# Nanobody design against a bacterial DUF2442 domain-containing protein

Target sequence: MLSINSAKYADKYNLQLTFNNGREGMVNLEDIVLKDKRKIFLKLKDISNFKNFKVDHSTVVWFNELDLAPEYLFYLAFKEDKNLQGQFKKWGYIA

Starting nanobody (numbered sequentially, not by an antibody scheme): QVQLQESGGGLVQAGGSLRLSCAASGRTLNIYAIGWFRQAPGKEREFVTAISRNGGRTNYADSVKGRFTISRDNAKNTAYLQMNSLKPEDTAVYYCAGDKVGLLGEPEDFDYWGQGTQVTVSS

The predicted pose of the binder on its target:
């Protein structure tokens, strides 16, 4: 089961993540924060709120309320990796 | 794509209990947060509860806290809603939903939806 070992704020809406499979990657959350219409993401547009995350229950969490799936974060970090496209299709993140 | 099917709805007297099931097919449920929503006639669909993909975190609407319990069994590819101390105002069509982002707050919408199961609570 994929999980997040650590997360650090980088800049803007970027987090540097370490996954339990040994991979490390930068995740850009700008699109979901700025474009997703669900109300929890409106709070994250404020950078001070975006920085106020923690790793809890093996993933990144805001406000004890928004848990992002490690598979989603992994997809965002490695979505250009040619060897992972089959996995991303199986997860439903791409067609 | 994931396909979700609810079951376990029916007619029950106030104070009674029901257990709803949400079975997934097509893809495994274990990568989605799972939620339950409900819609009474003439009302907007409302959030009831959600559970994280590994079951470690849950969230409940205030109107159901202490009475409803969400759970999941990833080995059986199924999520459950145990509803106790049912009230007539719990009467609604209940929908199972899955979210691939992992949202657990009081969300307005999820990515994938079942067809719904009717719960009717008589006084």
């Amino acid at each position: 089961m994929l999980s997040i070992n650590s997360a650090k704020y980088a800049d803007k809406y970027n987090l540097q993540l370490t996954f339990n499979n040994g991979r490390e990657g930068m995740v850009n959350l700008e699109d979901i924060v700025l474009k997703d219409k669900r109300k929890i993401f409106l709070k994250l547009k404020d950078i001070s709120n975006f920085k106020n995350f923690k790793v809890d229950h093996s993933t990144v969490v805001w406000f004890n309320e928004l848990d992002l799936a490690p598979e989603y974060l992994f997809y965002l970090a490695f979505k250009e990796d040619k060897n992972l496209q089959g996995q991303f299709k199986k997860w439903g993140y791409i067609a | 794509q994931v396909q979700l099917q609810e079951s376990g709805g029916g007619l029950v007297q106030a104070g009674g209990s029901l257990r709803l099931s949400c079975a997934a097919s097509g893809r495994t449920l274990n990568i989605y947060a799972i939620g339950w929503f409900r819609q009474a006639p003439g009302k907007e669909r409302e959030f009831v509860t959600a559970i994280s993909r590994n079951g470690g975190r849950t969230n409940y609407a205030d109107s159901v806290k202490g009475r409803f319990t969400i759970s999941r069994d990833n080995a059986k590819n199924t999520a459950y809603l145990q509803m106790n101390s049912l009230k007539p105002e719990d009467t609604a069509v209940y929908y199972c939903a899955g979210d691939k982002v992992g949202l657990l707050g009081e969300p307005e919408d999820f990515d994938y939806w079942g067809q719904g199961t009717q719960v009717t609570v008589s006084s």

All structures and effects on binding described here are computational predictions, not measurements.

## CDR2 and CDR3 at target E71, R38 and M1

Round 1 makes the swap R53→K in the binder's CDR2. R53 forms a salt bridge with target E71, hydrogen-bonds to the backbone of L2 and rests against M1 and P70. Predicted affinity decreases, and the variant cannot be placed reliably on the target. Lysine keeps the charge, so the site probably also needs arginine's reach or its several hydrogen-bond donors.

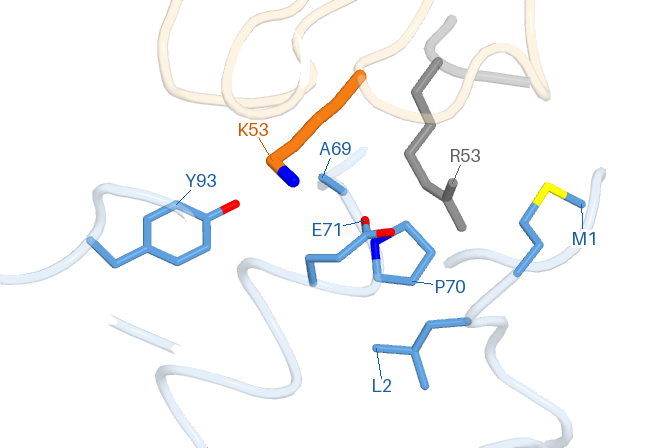
R53→K near target M1, L2, P70 and E71, with the old side chain gray, the new one orange and target residues blue. Only one of the repeated predictions is pictured each time, with dashes for its possible hydrogen bonds; a bond that most other predictions lack is treated as absent in the text.

Round 2 tests D99→N in CDR3, where the aspartate pairs with target R38. The swap is predicted to be damaging and leaves the binding mode uncertain. Asparagine has a similar shape but no charge, which suggests that the salt bridge matters.

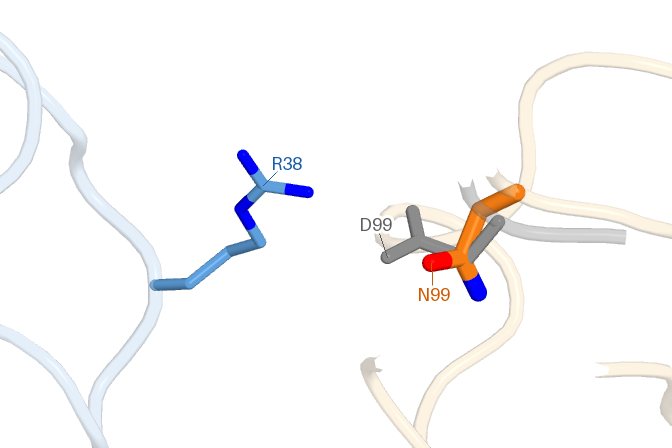
D99→N beside target R38.

Round 3 combines I34→M, at a CDR1 position with no stable target contact, and N54→S, at a CDR2 residue lying against target M1. The pair is predicted to be tolerated, with essentially no change, and the starting design remains the parent. M34 also stays off the target, while S54 grazes target H57. Binder L104 gains contact with target E65, but binder R57 loses its packing with H57 and D67, and binder D109 its backbone hydrogen bond to R38. These changes may roughly cancel.

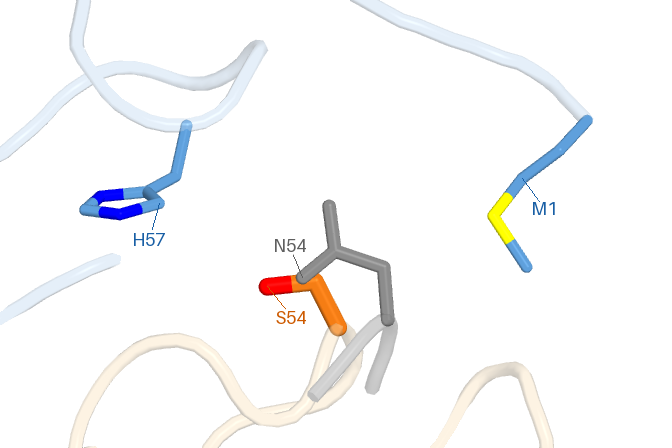
N54→S with target M1 and H57.

## The binder loops around target W91 and the D67 strand

Round 4 introduces I31→R in CDR1, replacing a side chain that sits against target E71 and W91. The variant is a poorer predicted binder, without a well-defined pose. Although E71 offers an opposite charge, the position may suit a compact side chain better than a long one.

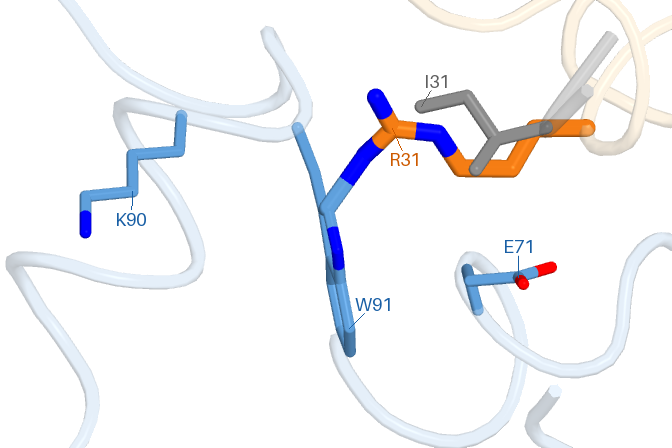
I31→R near target E71, K90 and W91.

In round 5 the swap is R57→Q. Binder R57, in CDR2, lies along target H57, N64 and D67, with a salt bridge to D67 and a hydrogen bond to the N64 backbone. The result is a predicted loss, and no dependable complex emerges. Glutamine may fall short because it offers neither a charge nor much nonpolar surface.

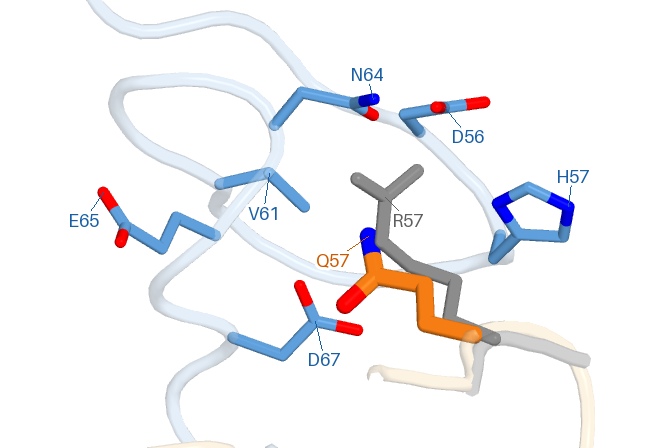
R57→Q laid onto the parent's pose, with target H57, V61, N64, E65 and D67.

Round 6 pairs L104→K with G105→E in CDR3. L104 touches target D67, and G105 makes a main-chain hydrogen bond with target E65. The variant scores below the parent, and its placement is unresolved. Lysine replaces a hydrophobic side chain, while glutamate restricts the backbone and adds negative charge near E65. Either could be responsible.

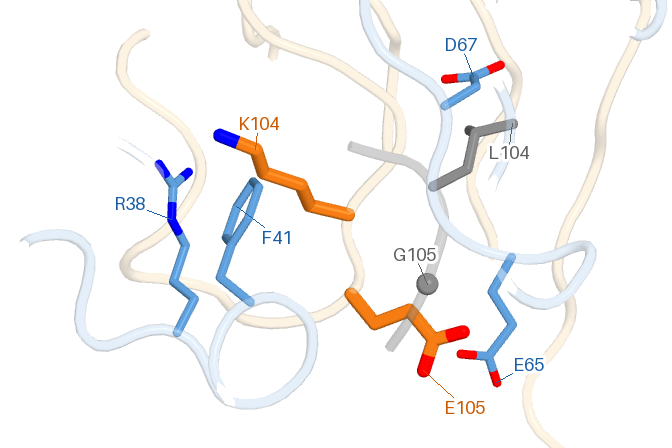
L104→K and G105→E near target R38, F41, E65 and D67.

Round 7 tries V101→L. This CDR3 valine nestles against target I32 and Y72, and its backbone hydrogen-bonds to that of A69. Predicted affinity drops, and the model settles on no clear arrangement. Both residues are hydrophobic, so leucine is probably too long or poorly shaped for the space.

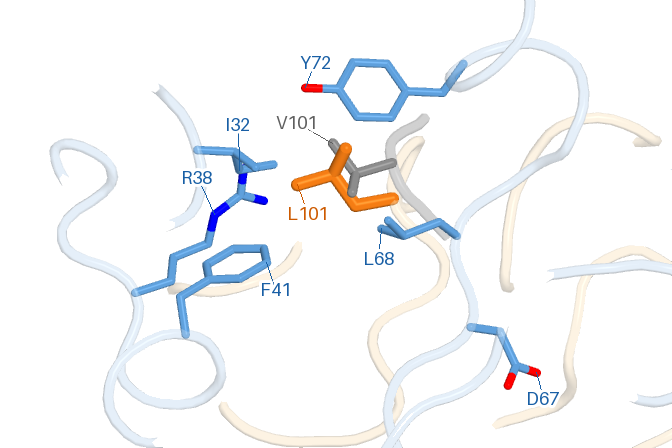
V101→L among target I32, F41, L68 and Y72.

Round 8 makes R57→M together with L104→I. Both original binder residues contact target D67, the arginine through a salt bridge, alongside its contacts with H57 and N64. Predicted affinity increases greatly, and this design becomes the parent. M57 lies across target V61, N64, E65 and D67, while I104 brushes R38, I40 and F41. Binder K100 gains contact with target G92, and binder L103 loses contact with L66. A positive charge at position 57 is therefore dispensable in this combination. Methionine may suit the nonpolar surface around V61, but neither swap is tested alone.

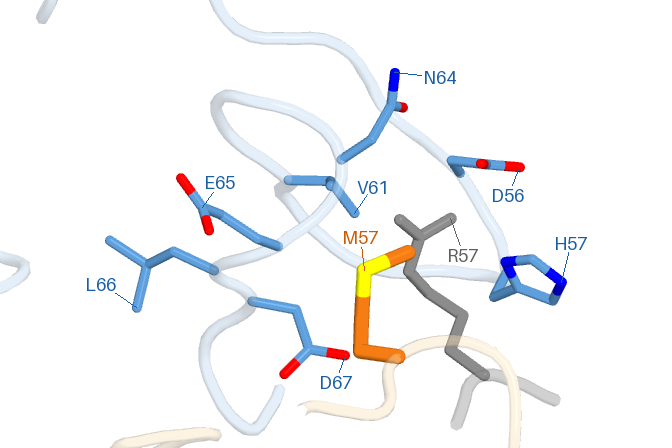
R57→M with target V61, N64, E65 and D67.

Round 9 applies S52→N in CDR2 and G102→Q in CDR3. S52 hydrogen-bonds to target D67, and G102 lightly contacts D67 and L68. A large predicted loss follows, with no trustworthy pose. Both swaps add bulk beside D67, so crowding is plausible, though their shares cannot be separated.

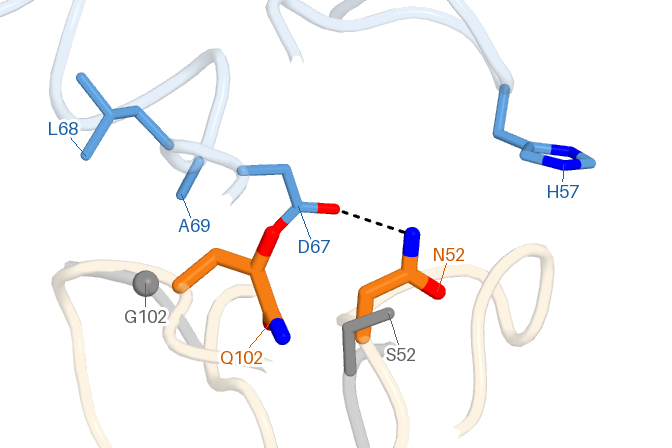
S52→N and G102→Q near target H57, D67, L68 and A69.

Round 10 combines Y32→F in CDR1 and D109→S in CDR3. Y32 hydrogen-bonds to target D67 and covers D67, L68 and A69, whereas D109 sits near the like-charged target D36. The variant scores far below the parent and is not convincingly docked. Losing the tyrosine hydroxyl may cost an important bond, but removing an acid from the vicinity of target R38 could also contribute.

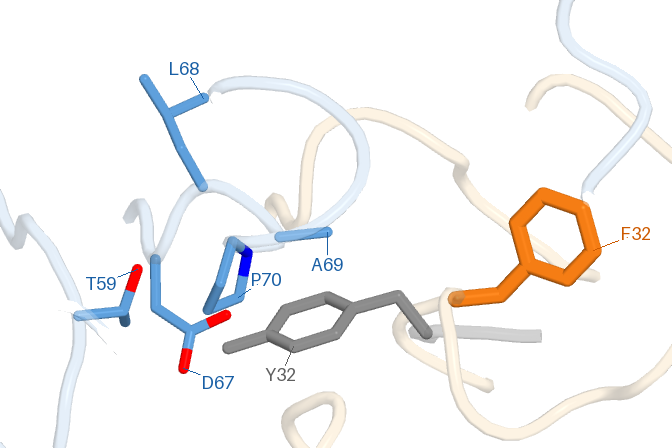
Y32→F beside target D67, L68, A69 and P70.

Round 11 tests L103→I, at a CDR3 residue whose backbone hydrogen-bonds to that of target D67. This swap is predicted to be damaging. I103 contacts target R38, I40, F41 and L66, but the main-chain bond is no longer seen, and binder K100 leaves target G92. Branching next to the backbone may disturb the pairing between loop and strand.

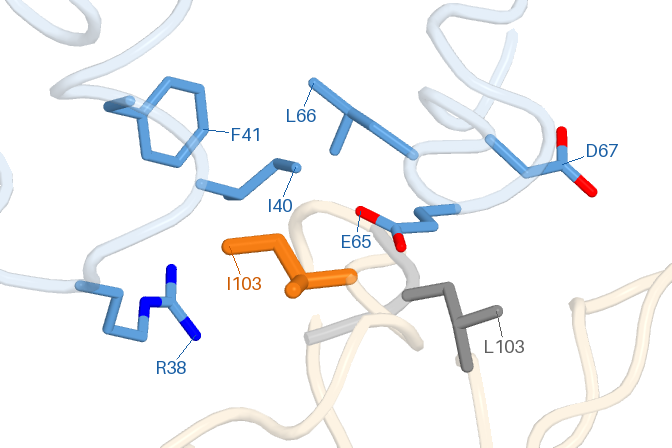
L103→I with target R38, I40, F41, L66 and D67.

Round 12 changes CDR2 with R53→Y and G56→T. R53 holds its salt bridge to target E71, and G56 only skims target H57. Predicted affinity falls. The pose shifts, setting Y53 against target T59 and D67 through P70, and T56 against H57. Binder R27 and I31 reach target W91 and Y93 respectively, while K100 again loses G92. The added packing apparently does not repay the lost salt bridge, although T56 may share the blame.

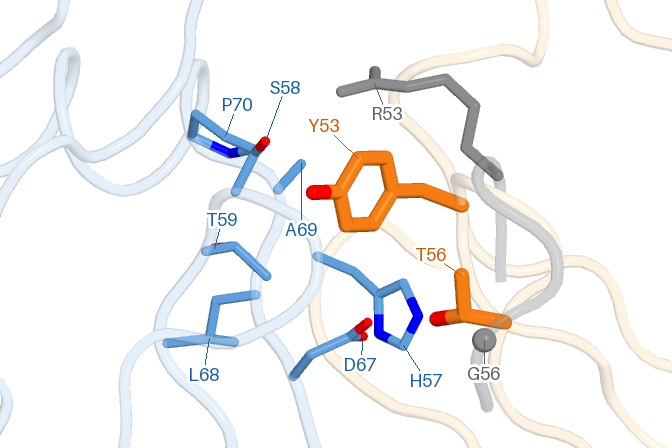
R53→Y and G56→T near target H57, T59 and D67 through P70.

## CDR1 and CDR3 at the target's C-terminal end

Round 13 makes I31→F. In the current parent, binder I31 has no persistent target contact. The variant is a much poorer predicted binder, and its position on the target is in doubt. As with arginine here, a larger side chain may disturb CDR1, though contacts cannot confirm this.

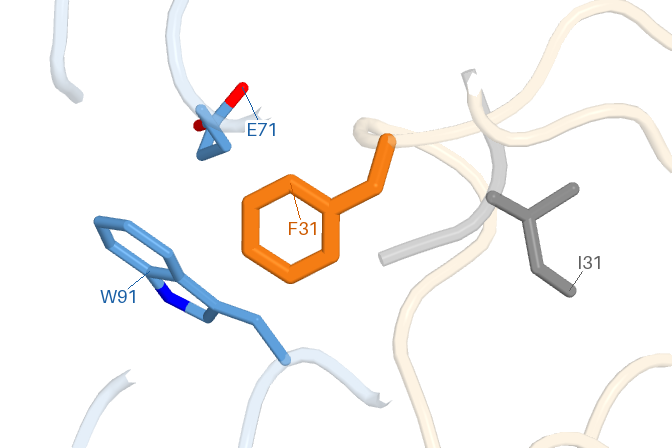
I31→F near target E71 and W91.

Round 14 introduces L29→E at another CDR1 position without lasting target contact. The swap is predicted to be advantageous and is carried into the new parent. E29 makes no stable contact either, so contacts do not explain the gain. An effect on loop shape or a longer-range attraction to target K90 is possible.

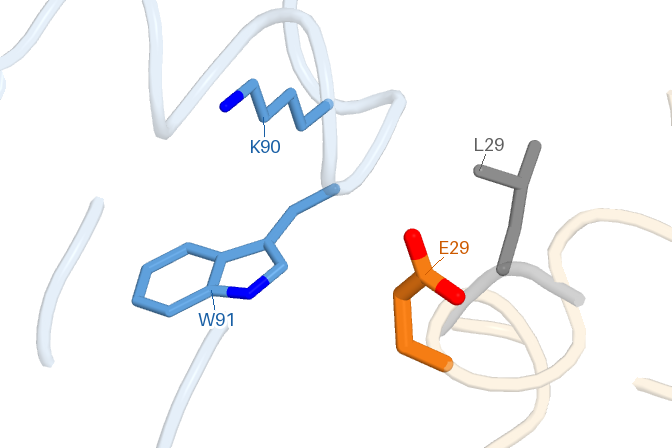
L29→E with target K90 and W91.

Round 15 replaces that same non-contacting residue through E29→F. Predicted affinity decreases sharply. F29 remains off the target, but its neighbors rearrange: binder R27 hydrogen-bonds to the target K89 backbone, and I31 meets target E71 and W91. Meanwhile binder N30 leaves W91, and Y32 loses both its hydrogen bond and its packing with target D67. Position 29 thus seems to act indirectly, by influencing how CDR1 presents these residues.

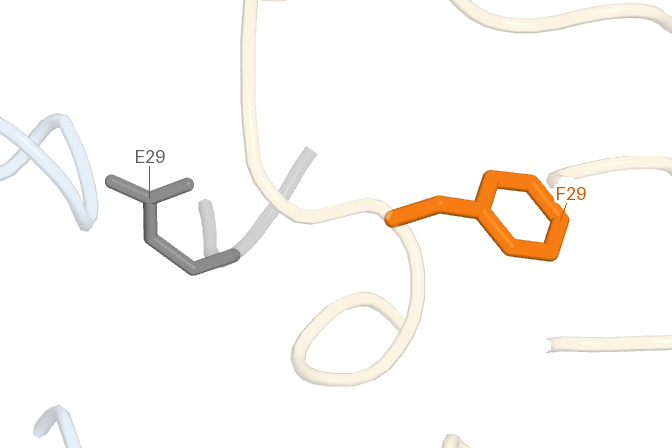
E29→F, with the parent laid onto the new pose and no target residue close enough to draw.

Round 16 repeats I31→F, now in the parent carrying E29, where I31 again lacks a regular target partner. The variant scores below the parent, by a smaller margin than in round 13. F31 finds no consistent contact, and binder K100 slips off target G92. The cost of the ring is presumably indirect.

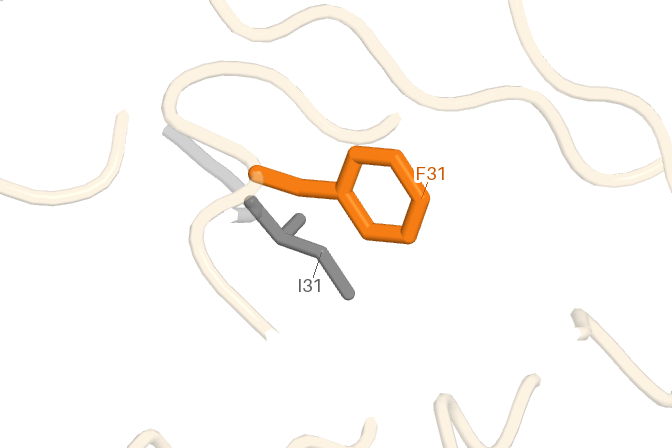
I31→F, with no target residue near enough to be shown.

Round 17 tests K100→Q in CDR3. The lysine lies against target G92 and Y93, and its backbone hydrogen-bonds to Y93. The outcome is a predicted loss. Q100 keeps both Y93 interactions and hydrogen-bonds to the G92 backbone, but binder N30 loses target W91. Lysine's charge or longer nonpolar stem may suit this site better.

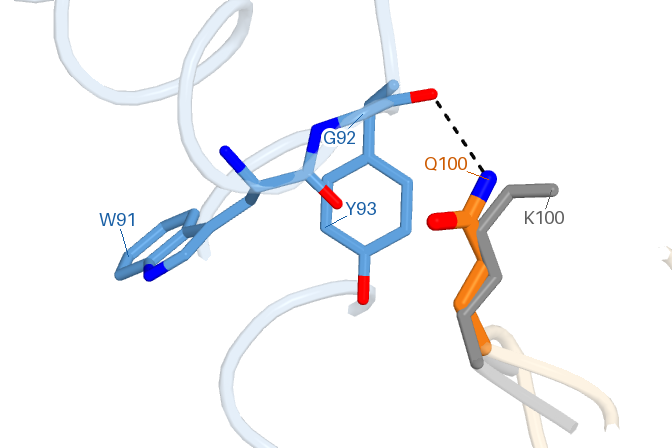
K100→Q with target W91, G92 and Y93.

## CDR3 near target L68 and CDR1 near W91

Round 18 tries G102→R, where the binder glycine lightly touches target D67, L68 and A69. Predicted affinity decreases. R102 forms a salt bridge with target D36 and leans on F41, but also approaches the positively charged R38. Binder I104 gains packing with target I40, while M57 loses D67. Repulsion may offset the new bridge, and the result with glutamine in round 9 is also consistent with a preference for glycine.

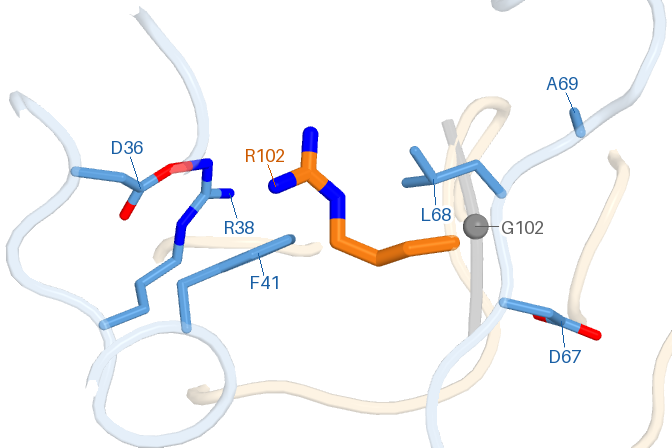
G102→R among target D36, R38, F41, D67, L68 and A69.

Round 19 makes N30→R in CDR1, where the asparagine rests against target W91. The swap brings a predicted gain and is kept. R30 retains W91, adds G92 and hydrogen-bonds to the backbones of target K89 and K90. These residues close a helix, whose free carbonyls are natural partners for arginine. Binder R27 makes the same hydrogen bonds in the starting design.

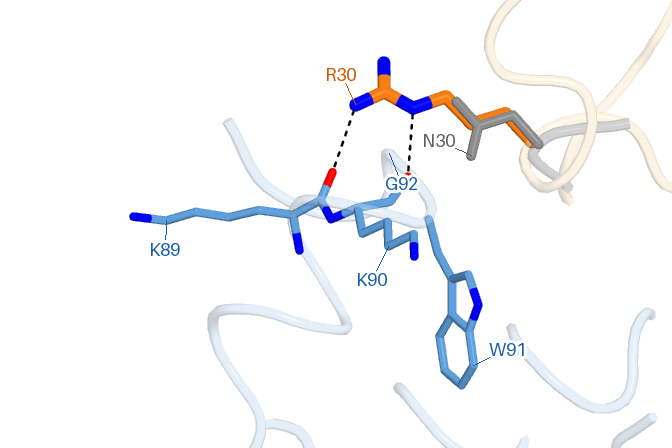
N30→R with target K89, K90, W91 and G92.

## The whole interface

The best design carries L29→E, N30→R, R57→M and L104→I. It scores far above the starting nanobody and has a confidently modelled interface, in which binder E29 now touches target K90.

Final sequence: QVQLQESGGGLVQAGGSLRLSCAASGRTERIYAIGWFRQAPGKEREFVTAISRNGGMTNYADSVKGRFTISRDNAKNTAYLQMNSLKPEDTAVYYCAGDKVGLIGEPEDFDYWGQGTQVTVSS

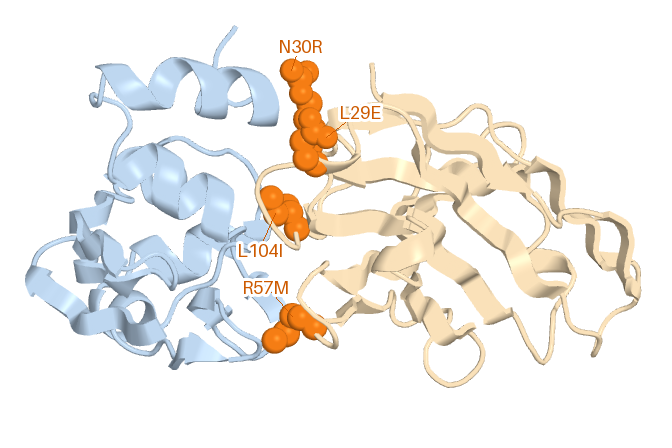
The final complex, with the target pale blue, the binder pale orange and side chains that differ from the start as orange spheres.

## What the target wants from a binder

The predictions favor an interface centered on target D67 through A69. Binder Y32 and S52 offer hydroxyls to D67, while V101 and L103 pair with the target backbone, with valine's compact side chain against Y72. Methionine at binder position 57 and isoleucine at 104, favored as a pair, cover the flanking surfaces around target V61 and F41.

Around this center, the predictions favor binder R53 for target E71, R30 for the helix end at K89 and K90, and K100 along G92 and Y93. Acids suit the neighborhood of target R38, with D99 pairing with it in the starting design and D109 in the final one. Position 29 does best with glutamate, probably in part through loop shape.

The predictions argue against enlarging binder positions 31, 101 and 102, placing phenylalanine at 29, or assuming that conservative swaps at 53, 99 and 103 are safe. Evidence for Y32, S52, G105 and D109 is less direct, because each is changed only alongside another residue.